Student: What is the target?

Tutor: An Asp23/Gls24 family envelope stress response protein from Actinomycetes. The site comprises a strand, a helix and nearby loops. All structures and binding outcomes here come from computation, not measurement.

Student: The target sequence is: MTDPNTTDRDQSEDIADAVVAIDGVVGLHGGMFGEAATYLPGRRIAGIRIGEDGTEVHVTLEFGVSVRETADAVRRTVAAMIDGPIHVTVEDIVRV

The starting 68-residue minibinder is: MPLSEKERKEMAEEIVKLAKKEFKKVELEKKKGGYRLEIDIDGKGNKLIIDLSDNLLRTLLEYFIAQQ

Predicted structure:
């Protein structure tokens, strides 16, 4: 890999991009108080928190989609990108 | 209309019953300001977590009724 700016994207950003692309995911959710996030210099990645006990992904889902199937799709997508347990938190379900 | 604590508990317990139809391990945890549903998605340590706000209590019950 010859990217001269190899540290200009954090892994949390790549995970967030992949998760919001999943059918049934309305978006990421930073928690009621913004507590579910990765804090970077000058920016904040809502809904992704990487820690010793695994990776947390906090989402808002579309009403009517299978919660089981959508949460599993999120888990599988993130598992392809980072090692360790994947914890999917559904913060809200909304009609779109 | 906010839910009473009795209503929150009853709705959370009903949601647990419905979730157990799909998932092997479902735990209900009382937390500050409500309840948390924790589900072992695949038996491998990956969890599905649902923080049961009043909105989600109502919405998930509606969701499960629609699945009937």
């Amino acid at each position: 890999m010859t990217d001269p700016n190899t540290t200009d994207r954090d892994q949390s950003e790549d995970i967030a991009d992949a998760v919001v692309a999943i059918d049934g995911v309305v978006g990421l959710h930073g928690g009621m108080f913004g507590e579910a996030a990765t804090y970077l210099p000058g920016r904040r990645i809502a809904g992704i928190r990487i820690g010793e006990d695994g990776t947390e992904v906090h989402v808002t889902l579309e009403f009517g989609v299978s919660v089981r199937e959508t949460a599993d799709a999120v888990r599988r997508t993130v598992a392809a990108m980072i090692d360790g347990p994947i914890h999917v938190t559904v913060e809200d379900i909304v009609r779109v | 209309m906010p839910l009473s604590e009795k209503e929150r508990k009853e709705m959370a317990e009903e949601i647990v019953k419905l979730a157990k139809k799909e998932f092997k391990k479902v735990e209900l945890e009382k937390k500050k300001g409500g309840y948390r549903l924790e589900i072992d998605i695949d038996g491998k340590g990956n969890k599905l977590i649902i923080d049961l706000s009043d909105n989600l209590l109502r919405t998930l019950l509606e969701y499960f009724i629609a699945q009937q």

What does the binder mutation Y63I do?

Tutor: Binder Y63, in helix 2, touches target S66 and V67, hydrogen-bonding to the latter's backbone. The mutation is predicted to be tolerated, without gain, so the parent sequence, our running best, stays. Isoleucine makes no lasting contact, but binder D51 gains a backbone bond to target V90, perhaps compensating.

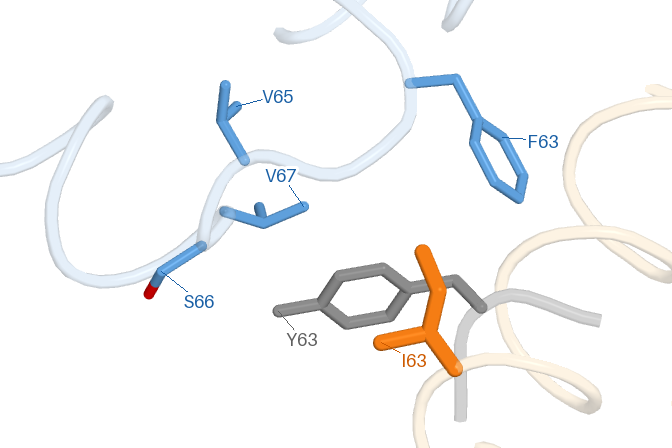
Y63I near target F63, V65, S66 and V67, with the old side chain gray, the new orange and target residues blue. Dashes in these pictures mark polar contacts in a single prediction; the text follows the consensus of the predictions, so the two can differ.

Student: And G45I?

Tutor: This loop glycine grazes target P85 and H87. Computed binding goes down. Isoleucine adds little contact, while binder K47 loses hydrogen bonds to target I86 and H87, suggesting that bulk disturbs strand pairing.

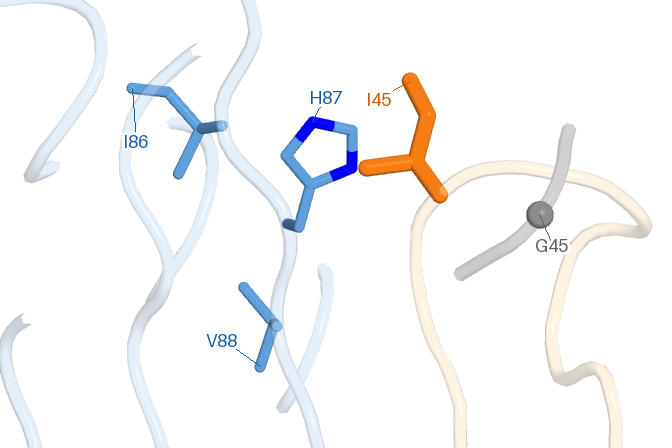
G45I near target I86, H87 and V88, overlaid on the new pose.

Student: What about reversing a charge with E22K?

Tutor: The backbone of binder E22, in helix 1, hydrogen-bonds to target R68. Predicted affinity is lower. Lysine only brushes R68, plausibly because the positive charges repel.

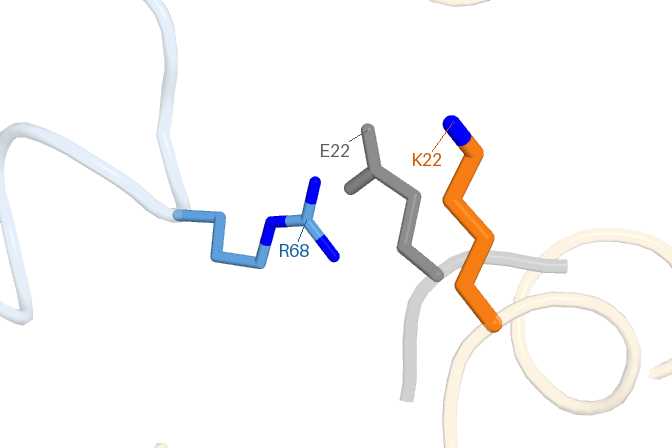
E22K beside target R68.

Student: How does K31I+I50A+D51N fare?

Tutor: Binder loop residue K31 has no steady partner; in strand 3, I50 grazes target V90 and D51 lies near the similarly charged target E91. Computed binding goes up, making this mutant the parent sequence. The binder shifts: its N51 meets target M32, its I41 meets V67 and R68, and its K47 pairs with V88 and V90 instead of I86 and V88. Relieving repulsion may help, but no single mutation can take the credit.

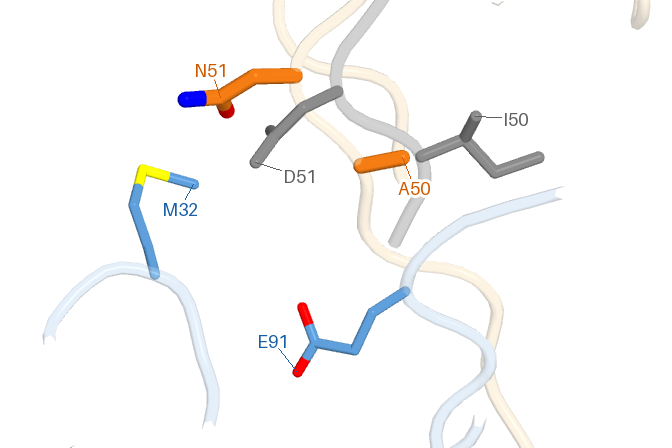
I50A+D51N near target M32 and E91, overlaid on the new pose.

Student: What happens with E62M?

Tutor: Binder E62, in helix 2, rests against target F63 and forms a salt bridge with R95. The predicted effect is negative. Methionine keeps the packing, so the missing bridge probably accounts for the drop.

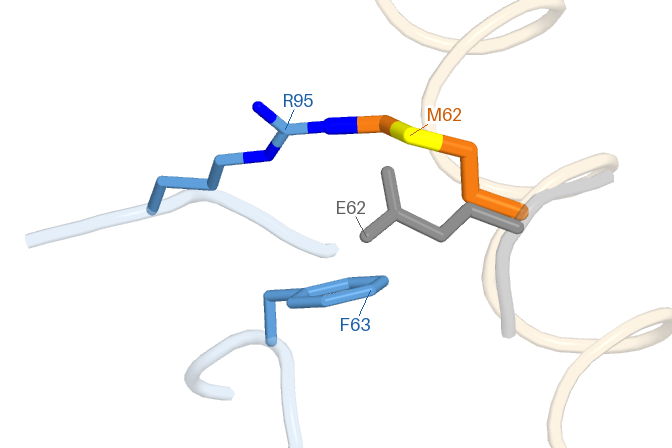
E62M beside target F63 and R95.

Student: And N46W?

Tutor: Binder N46, in strand 3, touches target A71 and V88 and hydrogen-bonds to V88's backbone. Predicted affinity is far lower. No reliable pose emerges; tryptophan may be too bulky between the target's helix and strand.

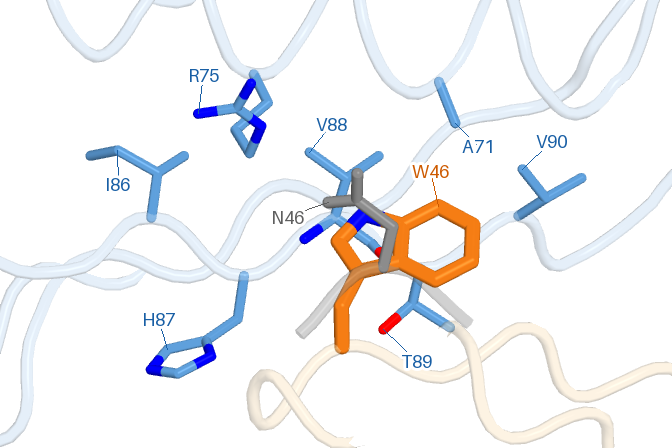
N46W near target A71, R75 and V88, overlaid on the earlier pose.

Student: What does T59S change?

Tutor: Binder T59, in helix 2, nestles against target F63 and I93. Computed binding goes down sharply. Serine hydrogen-bonds to I93's backbone but loses both packing contacts, suggesting that threonine's methyl group matters.

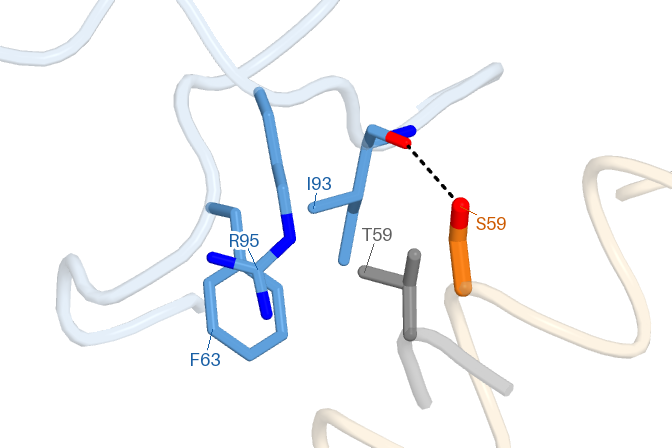
T59S among target F63, I93 and R95.

Student: How about F23L+N51F+Y63H?

Tutor: Binder F23, in a loop, touches target R68, while binder N51 and Y63 touch target M32 and V67 respectively. The combination is predicted to be severely damaging. Without a dependable pose, the contacts cannot identify the cause.

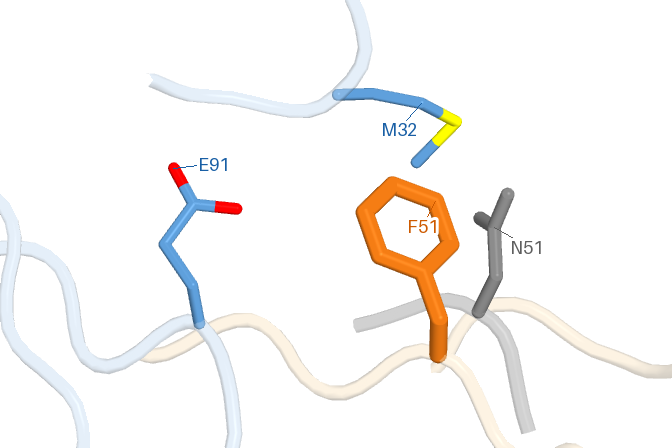
N51F near target M32 and E91, overlaid on the earlier pose.

Student: And N51V alone?

Tutor: Binder N51 lies against target M32. This mutant is inferior by the score. Valine touches target E91 and pairs with V90's backbone, but the binder shifts and its I41 leaves target V67 and R68, which may outweigh those gains.

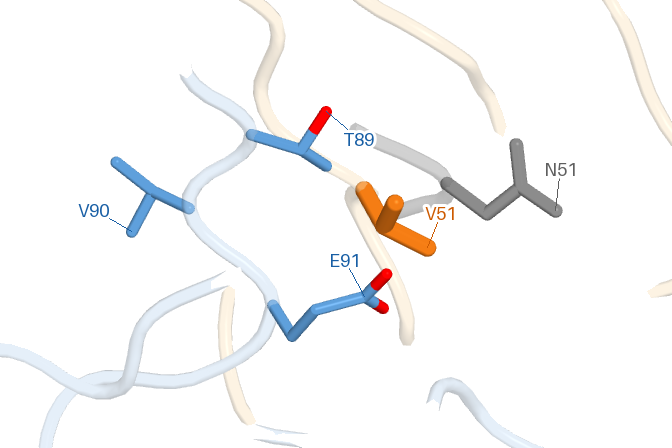
N51V near target T89, V90 and E91, overlaid on the new pose.

Student: What comes of R36I+K44W+N46K?

Tutor: Binder R36, in strand 2, skims target M32; loop residue K44 leans on target R75 despite their like charges; binder N46 contacts target A71 and V88. The predicted effect is strongly negative. The binder's placement is uncertain, and the mutations' contributions cannot be separated.

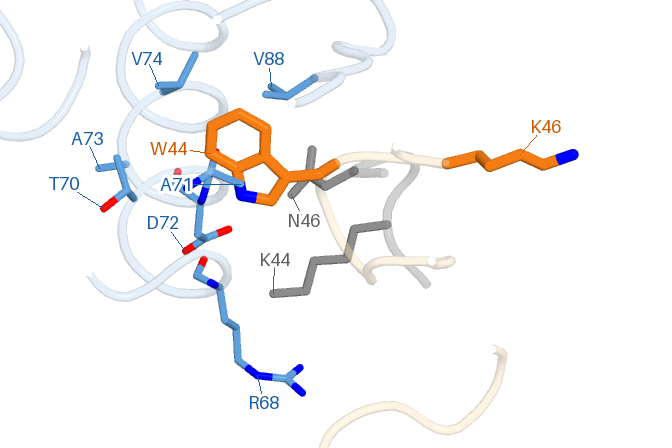
K44W+N46K near target A71, D72 and V88, overlaid on the earlier pose.

Student: What about L48F?

Tutor: Binder L48, in strand 3, sits against target V90. Computed binding is about unchanged, so leucine stays. Phenylalanine touches both target V90 and I93; apparently there is room for a ring, but little reward.

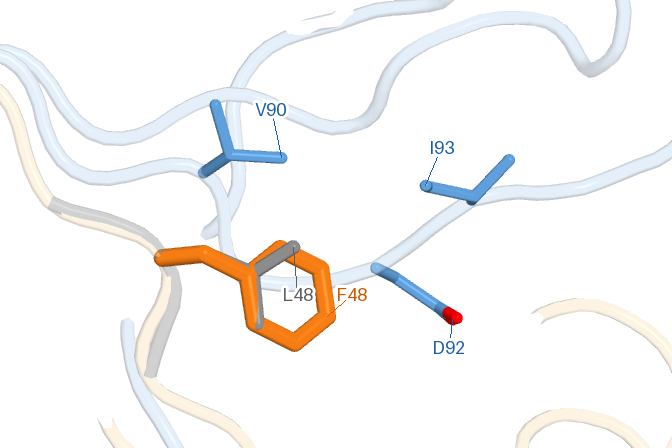
L48F beside target V90, D92 and I93.

Student: And D42L?

Tutor: Binder D42, in a loop, lies near another negative charge, target D72. Predicted affinity is much lower. Leucine contacts target A71 and D72, while binder N46 loses target A71 and binder L56 loses target I93. Those exchanges hardly explain so large a fall.

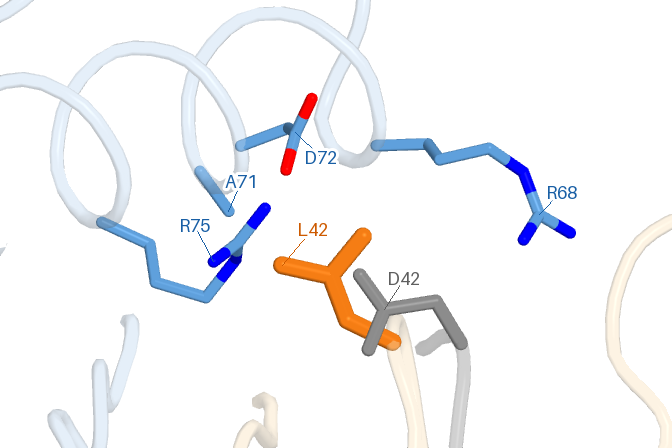
D42L among target R68, A71, D72 and R75.

Student: How does N46S+K47I+N51D compare?

Tutor: All three sit in binder strand 3: N46 touches target A71 and V88, K47 pairs backbones with target V88 and V90, and N51 meets target M32. Computed binding goes down steeply, with no trustworthy pose. Aspartate may revive the repulsion with target E91, but any of the three mutations could be responsible.

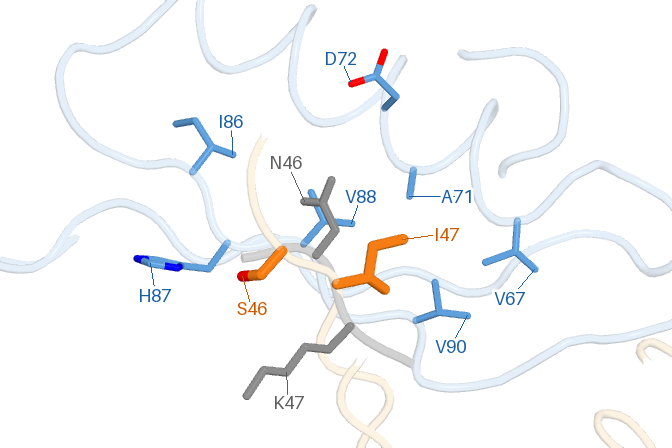
N46S+K47I near target A71, H87, V88 and V90.

Student: And N46D by itself?

Tutor: It puts a negative charge on the side chain that touches target A71 and bonds to V88's backbone. The mutant is inferior by the score. Aspartate forms a salt bridge with target R75 and bonds to I86's backbone, but the binder moves and its I41 loses target V67 and R68. The new charge pair seems to favor a poorer overall placement.

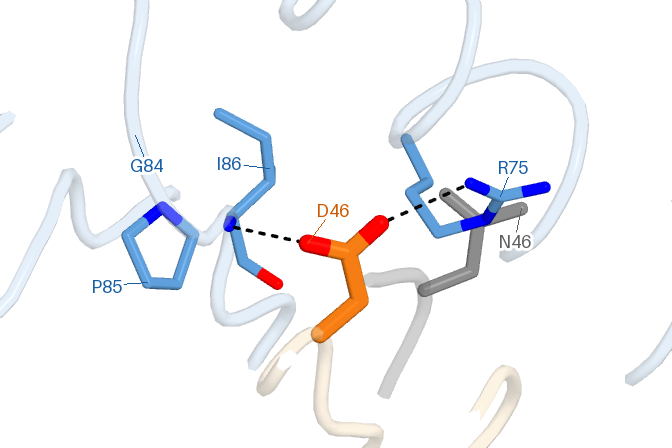
N46D near target R75, P85 and I86, overlaid on the new pose.

Student: What does K44M do?

Tutor: Binder K44 presses against target R75, positive beside positive. The mutation is predicted to be damaging. Methionine finds no stable partner and binder N46 loses target A71, so lost packing may outweigh any relief from repulsion.

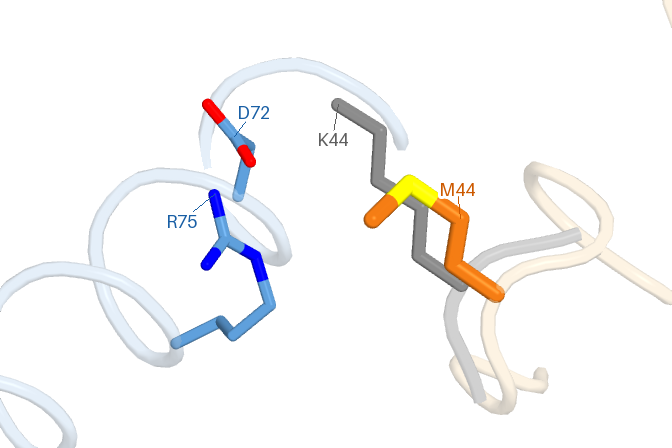
K44M near target D72 and R75.

Student: What about N46M?

Tutor: This replaces the amide lying against target A71 and V88 with a longer, nonpolar side chain. Predicted affinity is higher, and the mutant becomes the parent sequence. Methionine lies along target A71, D72 and R75. Nearby, binder D42 forms a salt bridge with target R75, binder K44's backbone bonds to that same arginine, and binder G45 pairs with target V88. A flexible, uncharged chain probably fits this helix surface without tryptophan's bulk or aspartate's pull toward another pose.

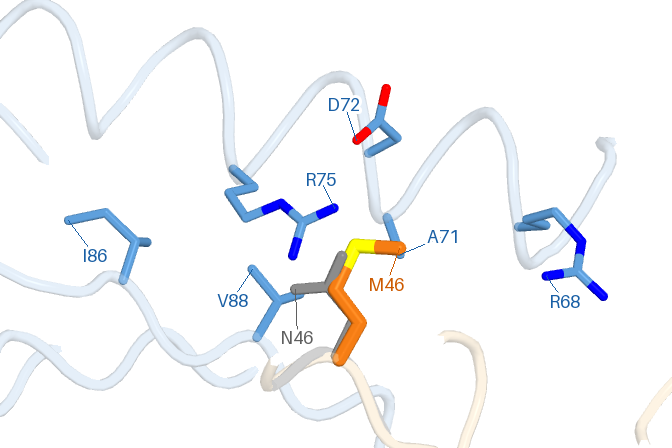
N46M among target A71, D72, R75 and V88.

Student: And F23Y?

Tutor: The ring of binder F23 rests on target R68, and the mutation adds a hydroxyl group. It is predicted to be advantageous, so it joins the parent sequence. Yet tyrosine only skims target V67 and R68, and the contacts do not explain the gain.

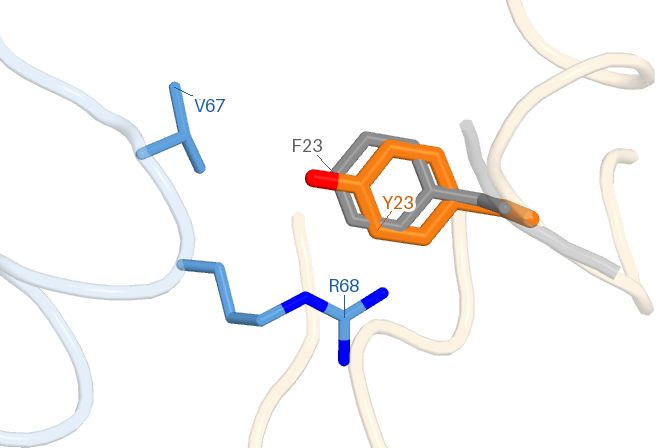
F23Y beside target V67 and R68.

Student: What happens with M46D?

Tutor: Binder M46 covers target A71, D72 and R75. The predicted effect is negative. Aspartate again pairs with target R75 and bonds to I86's backbone, and again the binder shifts. Its E22 gains a salt bridge with target R68, but its I41 loses that arginine and its D42 loses the bridge to target R75. The two aspartates may be competing for one partner.

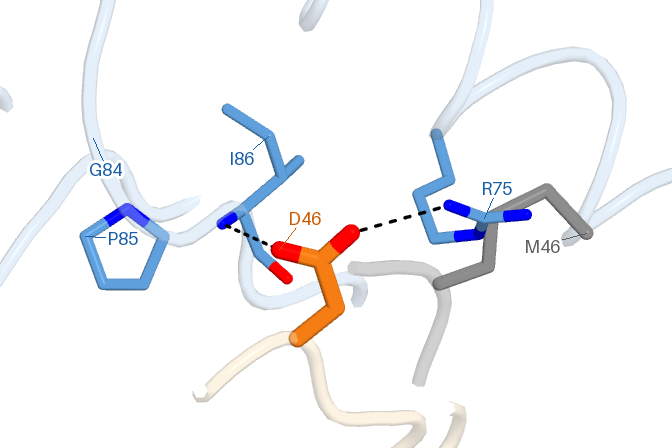
M46D near target R75, P85 and I86, overlaid on the new pose.

Student: Which design comes out best overall?

Tutor: The one carrying F23Y+K31I+N46M+I50A+D51N. Its predicted affinity is far higher than the starting design's, and its interface is modelled with confidence. Its sequence is: MPLSEKERKEMAEEIVKLAKKEYKKVELEKIKGGYRLEIDIDGKGMKLIANLSDNLLRTLLEYFIAQQ

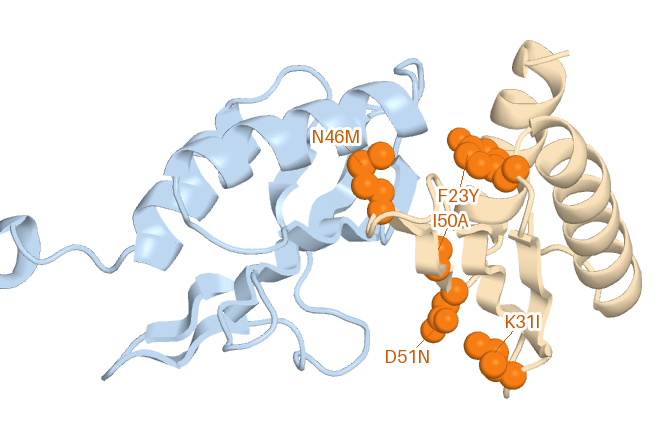
The final complex, with the target pale blue, the binder pale orange and side chains that differ from the start as orange spheres.

Student: So what does this target want from a binder?

Tutor: The predictions favor a paired strand at the center, with binder G45, K47 and I49 making backbone hydrogen bonds to target V88 and V90. Along it, they favor flexible, nonpolar methionine at 46, leucine or phenylalanine at 48, and neutral asparagine at 51 beside target M32.

On one flank, binder I41 holds target R68 and acidic binder D42 pairs with target R75. On the other, binder L56 and T59 supply nonpolar surface to the patch formed by target F63 and I93, while binder E62 supplies a negative charge for target R95.

The predictions disfavor lysine at binder position 22, leucine at 42, methionine at 44, isoleucine at 45, tryptophan or aspartate at 46, and valine at 51, as well as losing the methyl at 59 or the charge at 62. They also suggest that a new hydrogen bond or salt bridge is a poor trade when it pulls binder I41 away from target R68.